Engineer: The site on this target, a GNAT family acetyltransferase from Eubacteriales, mixes aromatic rings, charged side chains and exposed backbone. A binder has to cover the greasy parts while replacing the hydrogen bonds that the polar groups otherwise make with water.

The target sequence is: MISVKELFPFVHYEYGEAYYGSRSGWRFRIAREPLKNVHFTPPDKRGEASLRAVVWPEPYSYAATEDTLKTVRDFPFTQEGMEQAADWLNSFISSTCCQRQP

The starting design, a 72-residue minibinder, is: SGGGMVFSEENIRDIFRFMRKYYEIARELGAGEASLDEILRRAARALGMSEEEARSYYIQYLLYLRELARMQ

Here is the predicted structure of the unmutated complex.
């Protein structure tokens, strides 16, 4: 099961860094949404954000995978949102762990 | 008992697959010539990923090395 301890500390997402990982035949991405203006804007002026989780089947990278294969879900941009994202990924992966997509 | 990051075998394999390409490119470009950004860009292109994804693996690698040092 994916633990929040396997993900970047929340401050990395505040700075606009994305986490890429894989588990049980799935790949996933966790990042701030939106990313624009993060690098050029003081923290108190960056505006509202969500924590966006994306999961897709192996074997291709995020950029090389068709959007129709990606499942996307947004969570609060907070430490609690990180926990919610991990729970969501685990429920998704667990529901398909003994069965591969055709 | 540390508060460090935890790594799965699957992620470790992905990190090192990326780092193998990274060092291969660094060697081809020569010592002292290559910036981090240039090596990451070329490694990302060679592996069919974005620079954002490449940077994620590079950061994970650094954190992994730190965790290994902590366990010593």
């Amino acid at each position: 099961m994916i633990s929040v301890k396997e993900l970047f500390p929340f401050v990395h997402y505040e700075y606009g860094e994305a986490y890429y990982g894989s588990r049980s035949g799935w790949r996933f991405r966790i990042a701030r949404e939106p990313l624009k203006n993060v690098h050029f804007t003081p923290p108190d002026k960056r505006g509202e954000a969500s924590l966006r989780a994306v999961v897709w089947p192996e074997p291709y990278s995020y950029a090389a995978t068709e959007d129709t294969l990606k499942t996307v879900r947004d969570f609060p941009f907070t430490q609690e949102g990180m926990e919610q994202a991990a729970d969501w990924l685990n429920s998704f992966i667990s529901s398909t762990c003994c069965q591969r997509q055709p | 008992s540390g508060g460090g990051m935890v790594f799965s075998e699957e992620n470790i394999r992905d990190i090192f697959r990326f780092m193998r390409k990274y060092y291969e490119i660094a060697r081809e470009l020569g010592a002292g010539e290559a910036s981090l950004d240039e090596i990451l860009r070329r490694a990302a292109r060679a592996l069919g990923m974005s620079e954002e994804e490449a940077r994620s693996y590079y950061i994970q690698y650094l954190l992994y090395l730190r965790e290994l040092a902590r366990m010593q």

Analyst: All structures and binding effects discussed here are computed predictions, not laboratory measurements.

Engineer: The starting design is the running best. Its E53, in helix 3, rests against target Y20. Does the E53->Q variant bind more tightly or more loosely?

Analyst: Far more loosely, in the prediction, and no reliable binding pose emerges. Glutamine keeps nearly the same shape but is neutral, which suggests that the carboxylate matters, although the contact with Y20 does not explain why.

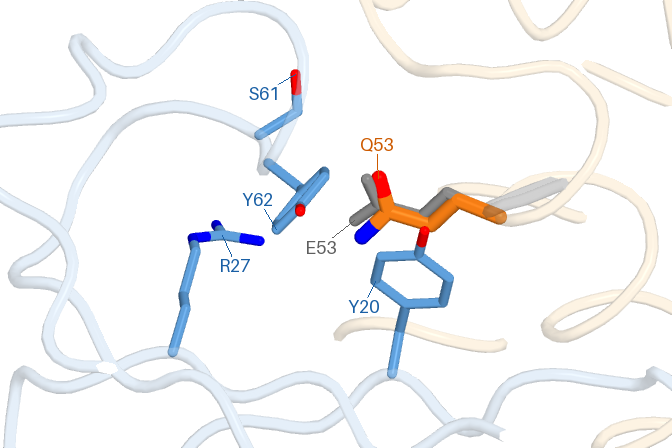
Binder E53->Q is overlaid on the earlier pose, with the old side chain gray, the new one orange, and target Y20, R27, S61 and Y62 blue. Throughout, dashed lines are the polar contacts of just the one model drawn; the text goes by what most predictions agree on, which may be fewer bonds.

Engineer: Next door, binder E52 lies against target A18 and Y20, hydrogen-bonds to Y20 and forms a salt bridge with R29. Is E52->R a gain, a loss or a wash?

Analyst: A large predicted loss. The arginine still touches target A18, reaches L35 and hydrogen-bonds to the backbone of G16, but the Y20 contacts are gone. Placing a positive charge beside target R29 probably turns attraction into repulsion.

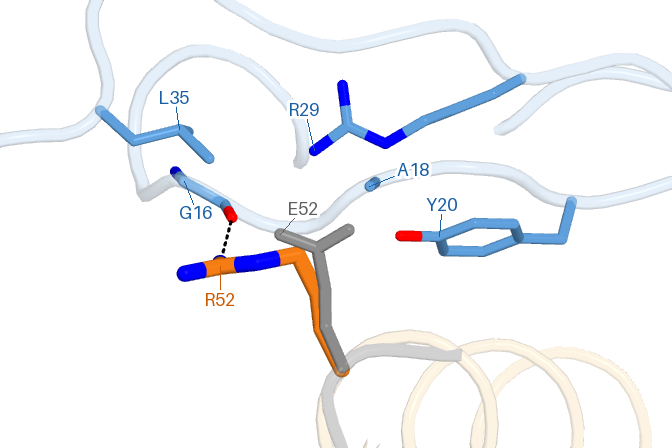
Binder E52->R is shown with target G16, A18, Y20, R29 and L35.

Engineer: Binder S50, in a loop, only grazes target Y20 and A63. Would S50->P disrupt binding?

Analyst: Yes, predicted binding is severely disrupted, and the binder cannot be placed with confidence. Such light contacts hardly account for that. Proline restricts the backbone and removes its NH, so it may distort the approach to helix 3.

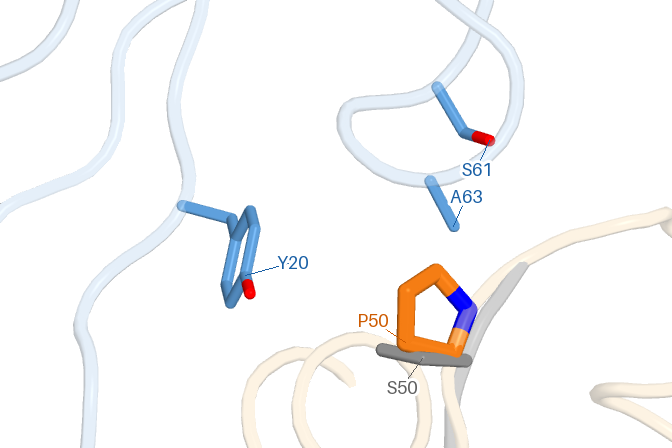
Binder S50->P is overlaid on the earlier pose beside target Y20, S61 and A63.

Engineer: Back at binder E53, against target Y20, does E53->N bind more tightly or more loosely than the running best?

Analyst: Much more loosely, as modelled, with no dependable pose. Asparagine gives up both charge and reach, and either loss could contribute.

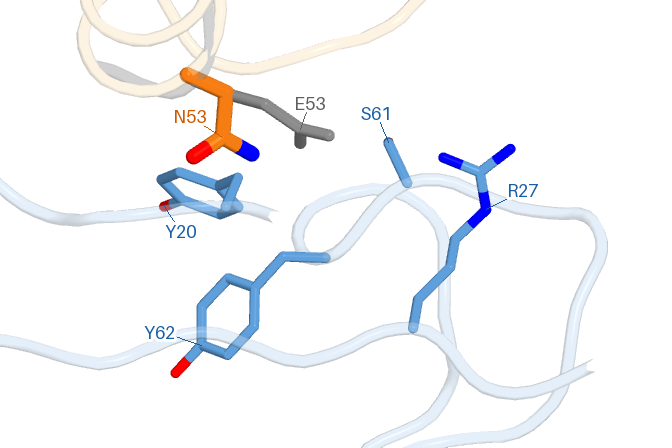
Binder E53->N is overlaid on the earlier pose beside target Y20, R27, S61 and Y62.

Engineer: Binder R55, in helix 3, forms a salt bridge with target E17. A quick check on R55->F: gain, loss or wash?

Analyst: A large computed loss, leaving the arrangement of the complex uncertain. Phenylalanine cannot pair with a carboxylate, and a hydrophobic ring is probably a poor neighbour for this acidic part of the target.

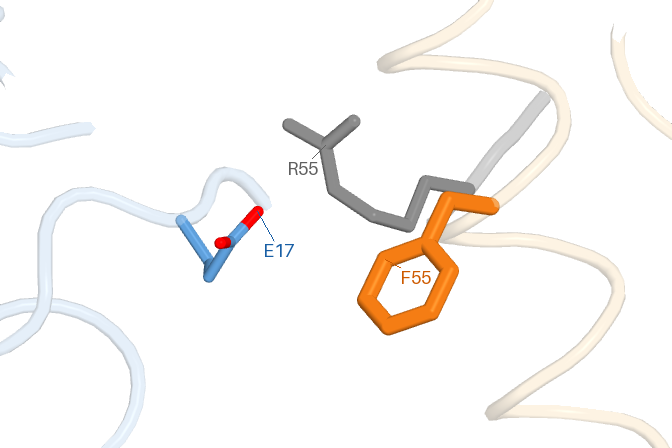
Binder R55->F is shown with target E17.

Engineer: In helix 1, binder E10 lies along target R23, forms a salt bridge with it and hydrogen-bonds to the backbone of S24. Would E10->D disrupt binding?

Analyst: No, it enhances predicted binding, and this variant becomes the running best. D10 keeps the packing against target R23 and the bond to S24, but the salt bridge disappears. A shorter side chain may cost less flexibility to hold in place, though the contacts alone do not explain the gain.

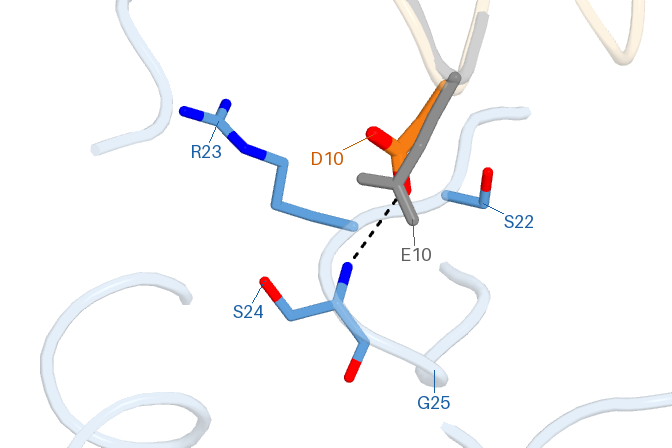
Binder E10->D is shown with target S22, R23, S24 and G25.

Engineer: With D10 carried forward, binder loop residue M5 nestles against target L7 and F8. Does M5->L tighten or loosen binding?

Analyst: It is predicted to loosen it greatly. Leucine touches target E6 and F8 but leaves L7. Elsewhere, binder S56 loses its bond to the backbone of target A18, and binder I59 loses contact with target E17. The branched side chain may fit less well than flexible methionine and shift how the binder sits.

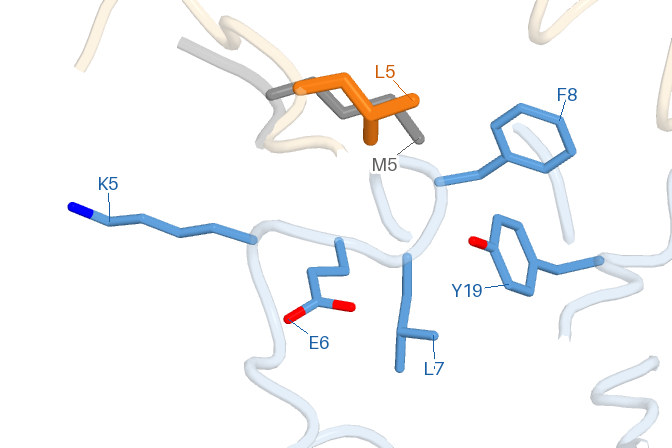
Binder M5->L is shown with target K5, E6, L7, F8 and Y19.

Engineer: Binder E52 still touches target A18, hydrogen-bonds to Y20 and pairs with R29. Is E52->F a gain, a loss or a wash?

Analyst: A heavy loss in the prediction, with no trustworthy pose. Phenylalanine can supply neither the hydrogen bond nor the salt bridge. Together with the arginine variant, this points to a need for an acidic group here.

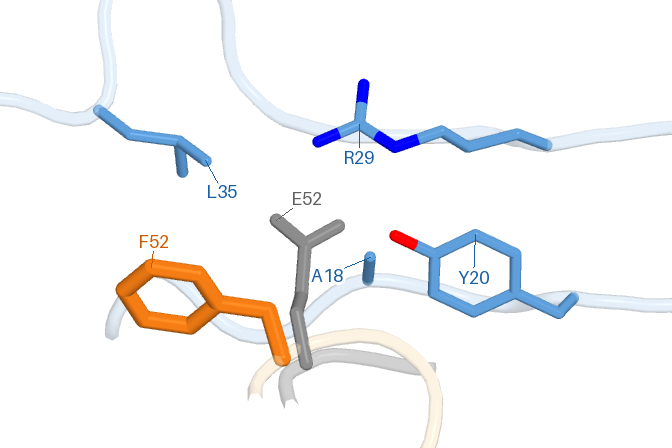
Binder E52->F is shown with target A18, Y20, R29 and L35.

Engineer: Binder Q60, in helix 3, sits against target F8 and Y19 and hydrogen-bonds to the backbone of Y20. Would Q60->W disrupt binding?

Analyst: Yes, modelled binding falls sharply, and no convincing complex forms. Despite the aromatic neighbours, tryptophan is probably too bulky, and it cannot reproduce the way glutamine's amide meets the target strand.

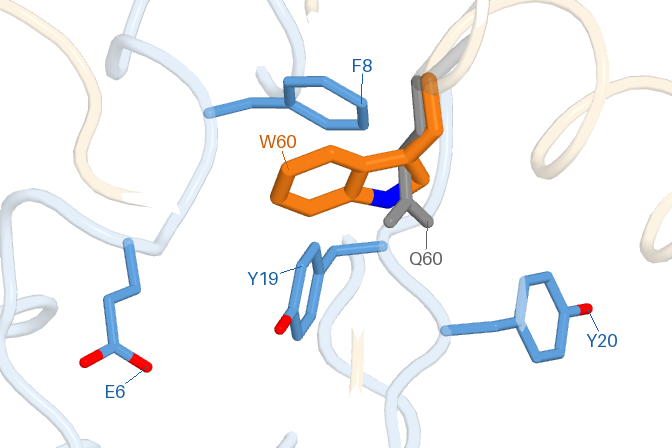
Binder Q60->W is shown with target E6, F8, Y19 and Y20.

Engineer: In the running best, E53 touches target Y20 and also hydrogen-bonds to the backbone of Y62. Is binding tighter or looser with E53->I?

Analyst: Far looser, as computed, and the pose is unresolved. Isoleucine's side chain cannot make that hydrogen bond, and its branching near the backbone may also suit the helix poorly.

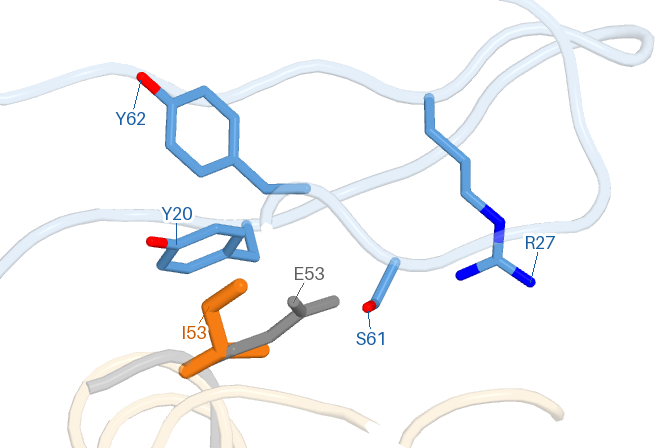
Binder E53->I is overlaid on the earlier pose beside target Y20, R27, S61 and Y62.

Engineer: Binder S56, in helix 3, hydrogen-bonds to the backbone of target A18 and Y20 and lies against Y20. Gain, loss or wash for S56->F?

Analyst: A large predicted loss, without a reliable placement. Serine sits very close to the target backbone, where a phenyl ring probably has no room and offers no hydroxyl.

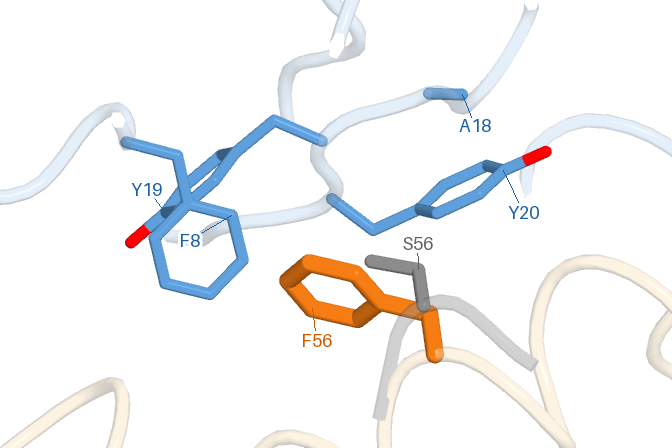
Binder S56->F is shown with target F8, A18, Y19 and Y20.

Engineer: At that same serine, bonded to target A18 and Y20, would S56->Y disrupt binding?

Analyst: Yes, severely, according to the prediction, and again the pose is uncertain. Tyrosine has a hydroxyl, but at the far end of a large ring, where it presumably cannot stand in for serine's.

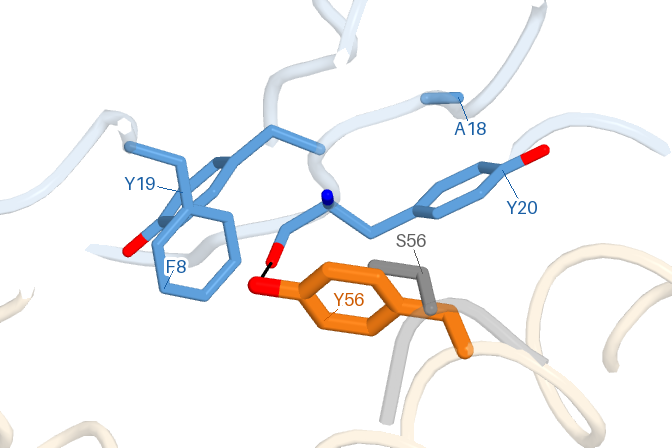
Binder S56->Y is shown with target F8, A18, Y19 and Y20.

Engineer: Binder S8, in a loop, brushes target E6, S22 and R23. Does S8->I bind more tightly or more loosely?

Analyst: It is expected to bind far more loosely, with no well-defined complex. The faint original contacts leave the reason open. A larger, nonpolar side chain might crowd this polar patch or alter the turn into helix 1.

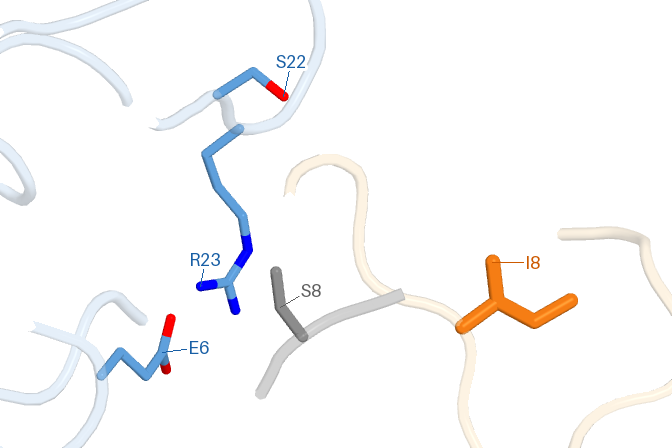
Binder S8->I is overlaid on the earlier pose beside target E6, S22 and R23.

Engineer: Binder loop residue G48 hydrogen-bonds through its backbone to target S61. Is G48->R a gain, a loss or a wash?

Analyst: A predicted gain, so the running best now carries E10->D + G48->R. The backbone bond remains, and the arginine side chain adds no target contact. Binder S8 gains a hydrogen bond to target R23. Meanwhile, binder D10 and N11 lose their bonds to the target backbone at S24 and S22, respectively, and binder R55 loses its salt bridge with target E17. These changes do not readily explain the gain; replacing glycine may steady the loop.

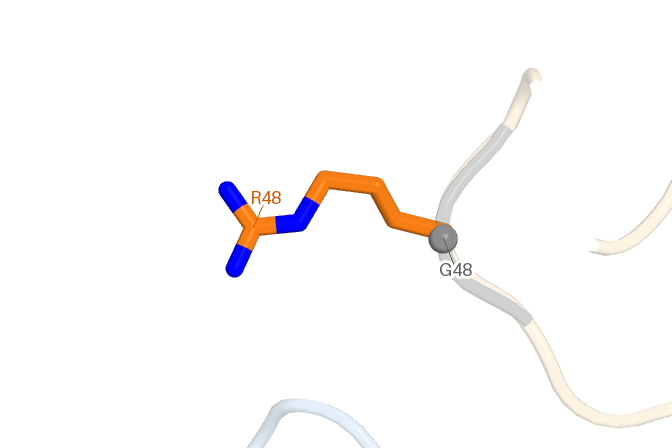
Binder G48->R is shown, with no target residue near enough to draw.

Engineer: Binder K21, in helix 1, makes no lasting contact with the target. Would K21->V disrupt binding?

Analyst: No, predicted binding looks undisturbed. Valine makes no lasting contact either, which probably explains the tolerance, although binder M5 loses a contact it has with target P9 in the running best. The substitution is not carried forward.

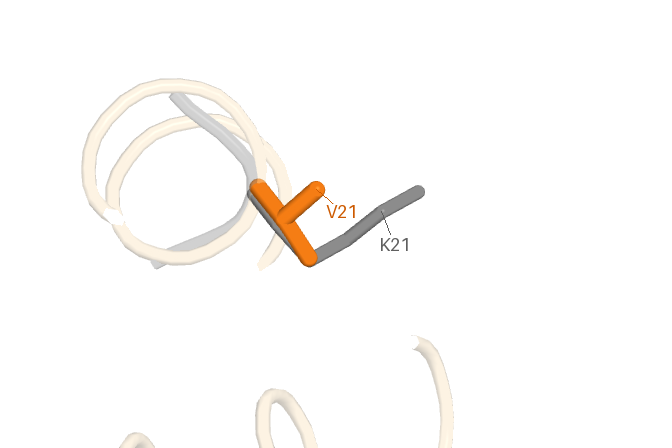
Binder K21->V is shown, with no target residue near enough to draw.

Engineer: Binder S56 retains its bonds to the backbone of target A18 and Y20. Does S56->N bind more tightly or more loosely than the running best?

Analyst: More loosely in the prediction, though the drop is smaller than with the aromatic rings. Asparagine keeps those bonds and touches target F8, Y19 and Y20. Binder D10 and N11 regain their bonds to the target backbone, and N11 meets target G21. However, binder M5 leaves target P9, binder S8 loses its bond to target R23, and binder E52 leaves target A18. Even modest extra bulk seems to reseat the interface, so serine stays.

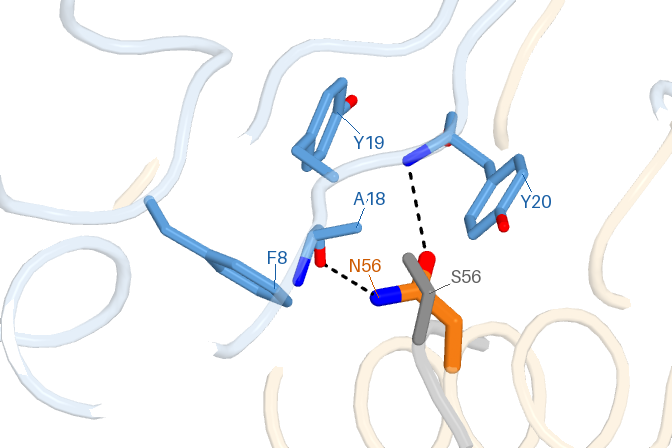
Binder S56->N is shown with target F8, A18, Y19 and Y20.

Engineer: Binder E53 now rests against target Y20 and S61, with its hydrogen bond to the backbone of Y62. Gain, loss or wash for E53->M?

Analyst: A large modelled loss, with no credible pose. Methionine offers length and flexibility but no carboxylate, so packing alone appears insufficient.

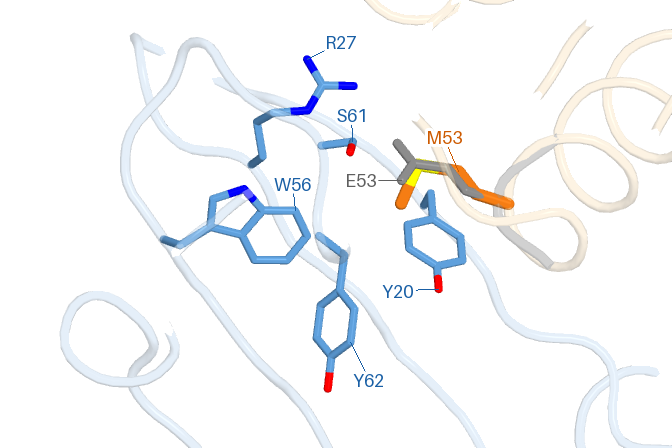
Binder E53->M is overlaid on the earlier pose beside target Y20, R27, W56, S61 and Y62.

Engineer: Given those same contacts with target Y20, S61 and Y62, would E53->I disrupt binding now that the binder carries R48?

Analyst: Yes, predicted binding again drops steeply, and the binder has no settled position. The loop substitution apparently does not make up for losing this glutamate.

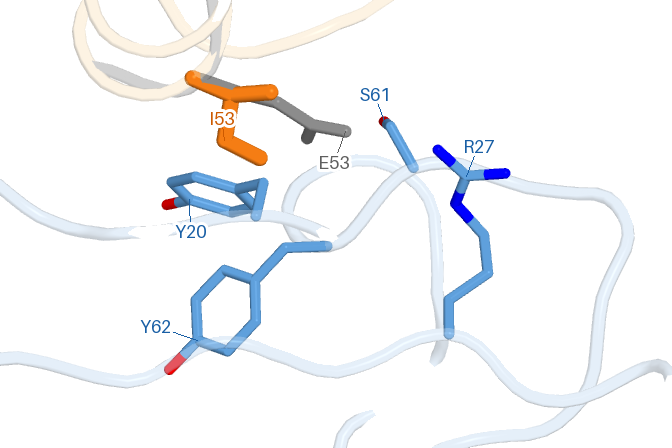
Binder E53->I is overlaid on the earlier pose among target Y20, R27, S61 and Y62.

Engineer: Binder D10 now simply leans on target R23. Does the reversal D10->E bind more tightly or more loosely?

Analyst: Neither; it is predicted to bind about as well, and D10 stays. Glutamate touches target S22 and R23 and restores the salt bridge with R23, while binder R55 pairs with target E17 again. Those salt bridges bring no clear benefit, and aspartate's earlier advantage seems to depend on the rest of the binder.

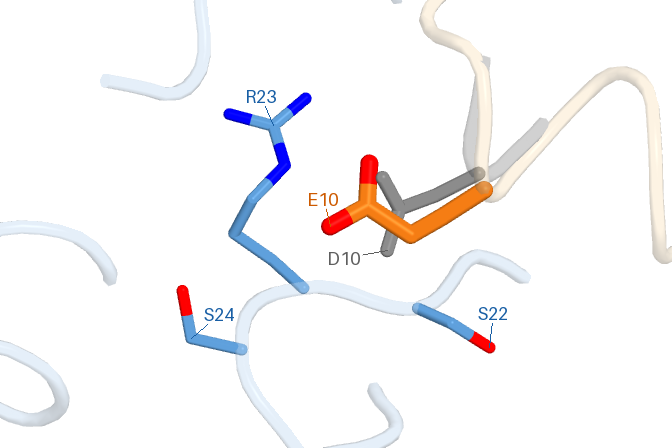
Binder D10->E is shown with target S22, R23 and S24.

Engineer: Which design is best overall?

Analyst: The one with E10->D + G48->R, which has a confidently modelled interface and is predicted to bind far better than the start.

Its sequence is: SGGGMVFSEDNIRDIFRFMRKYYEIARELGAGEASLDEILRRAARALRMSEEEARSYYIQYLLYLRELARMQ

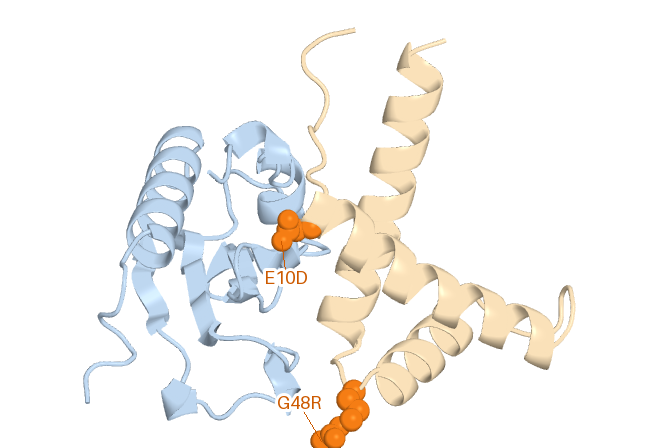
The whole final complex is shown with the target pale blue, the binder pale orange, and the side chains from E10->D + G48->R as orange spheres.

Engineer: What does this target want from a binder?

Analyst: The predictions favor closely fitted polar side chains on helix 3, facing the target strand around Y19 and Y20. Binder position 52 suits glutamate, which engages target Y20 and R29. Position 53 also suits glutamate, reaching the backbone of target Y62, and neither amides nor hydrophobic residues replace it. A small serine at 56 and a glutamine at 60 bond to the target backbone.

Around these, the modelled interface covers target F8 with binder M5, I59 and L63, with methionine preferred over leucine at 5. Binder V6 pairs backbone to backbone with target K5, binder N11 and D14 bond to target Y19 and S22, and binder Y57 rests against target Y20. Of this group, only M5 is probed by a substitution.

At the binder's edges, the predictions favor arginine over glycine at 48 and accept either acidic residue at 10 once R48 is present. They argue against aromatic rings at 52, 55, 56 and 60, a positive charge facing target R29, proline at 50 and isoleucine at 8, even though those loop positions initially touch the target only lightly.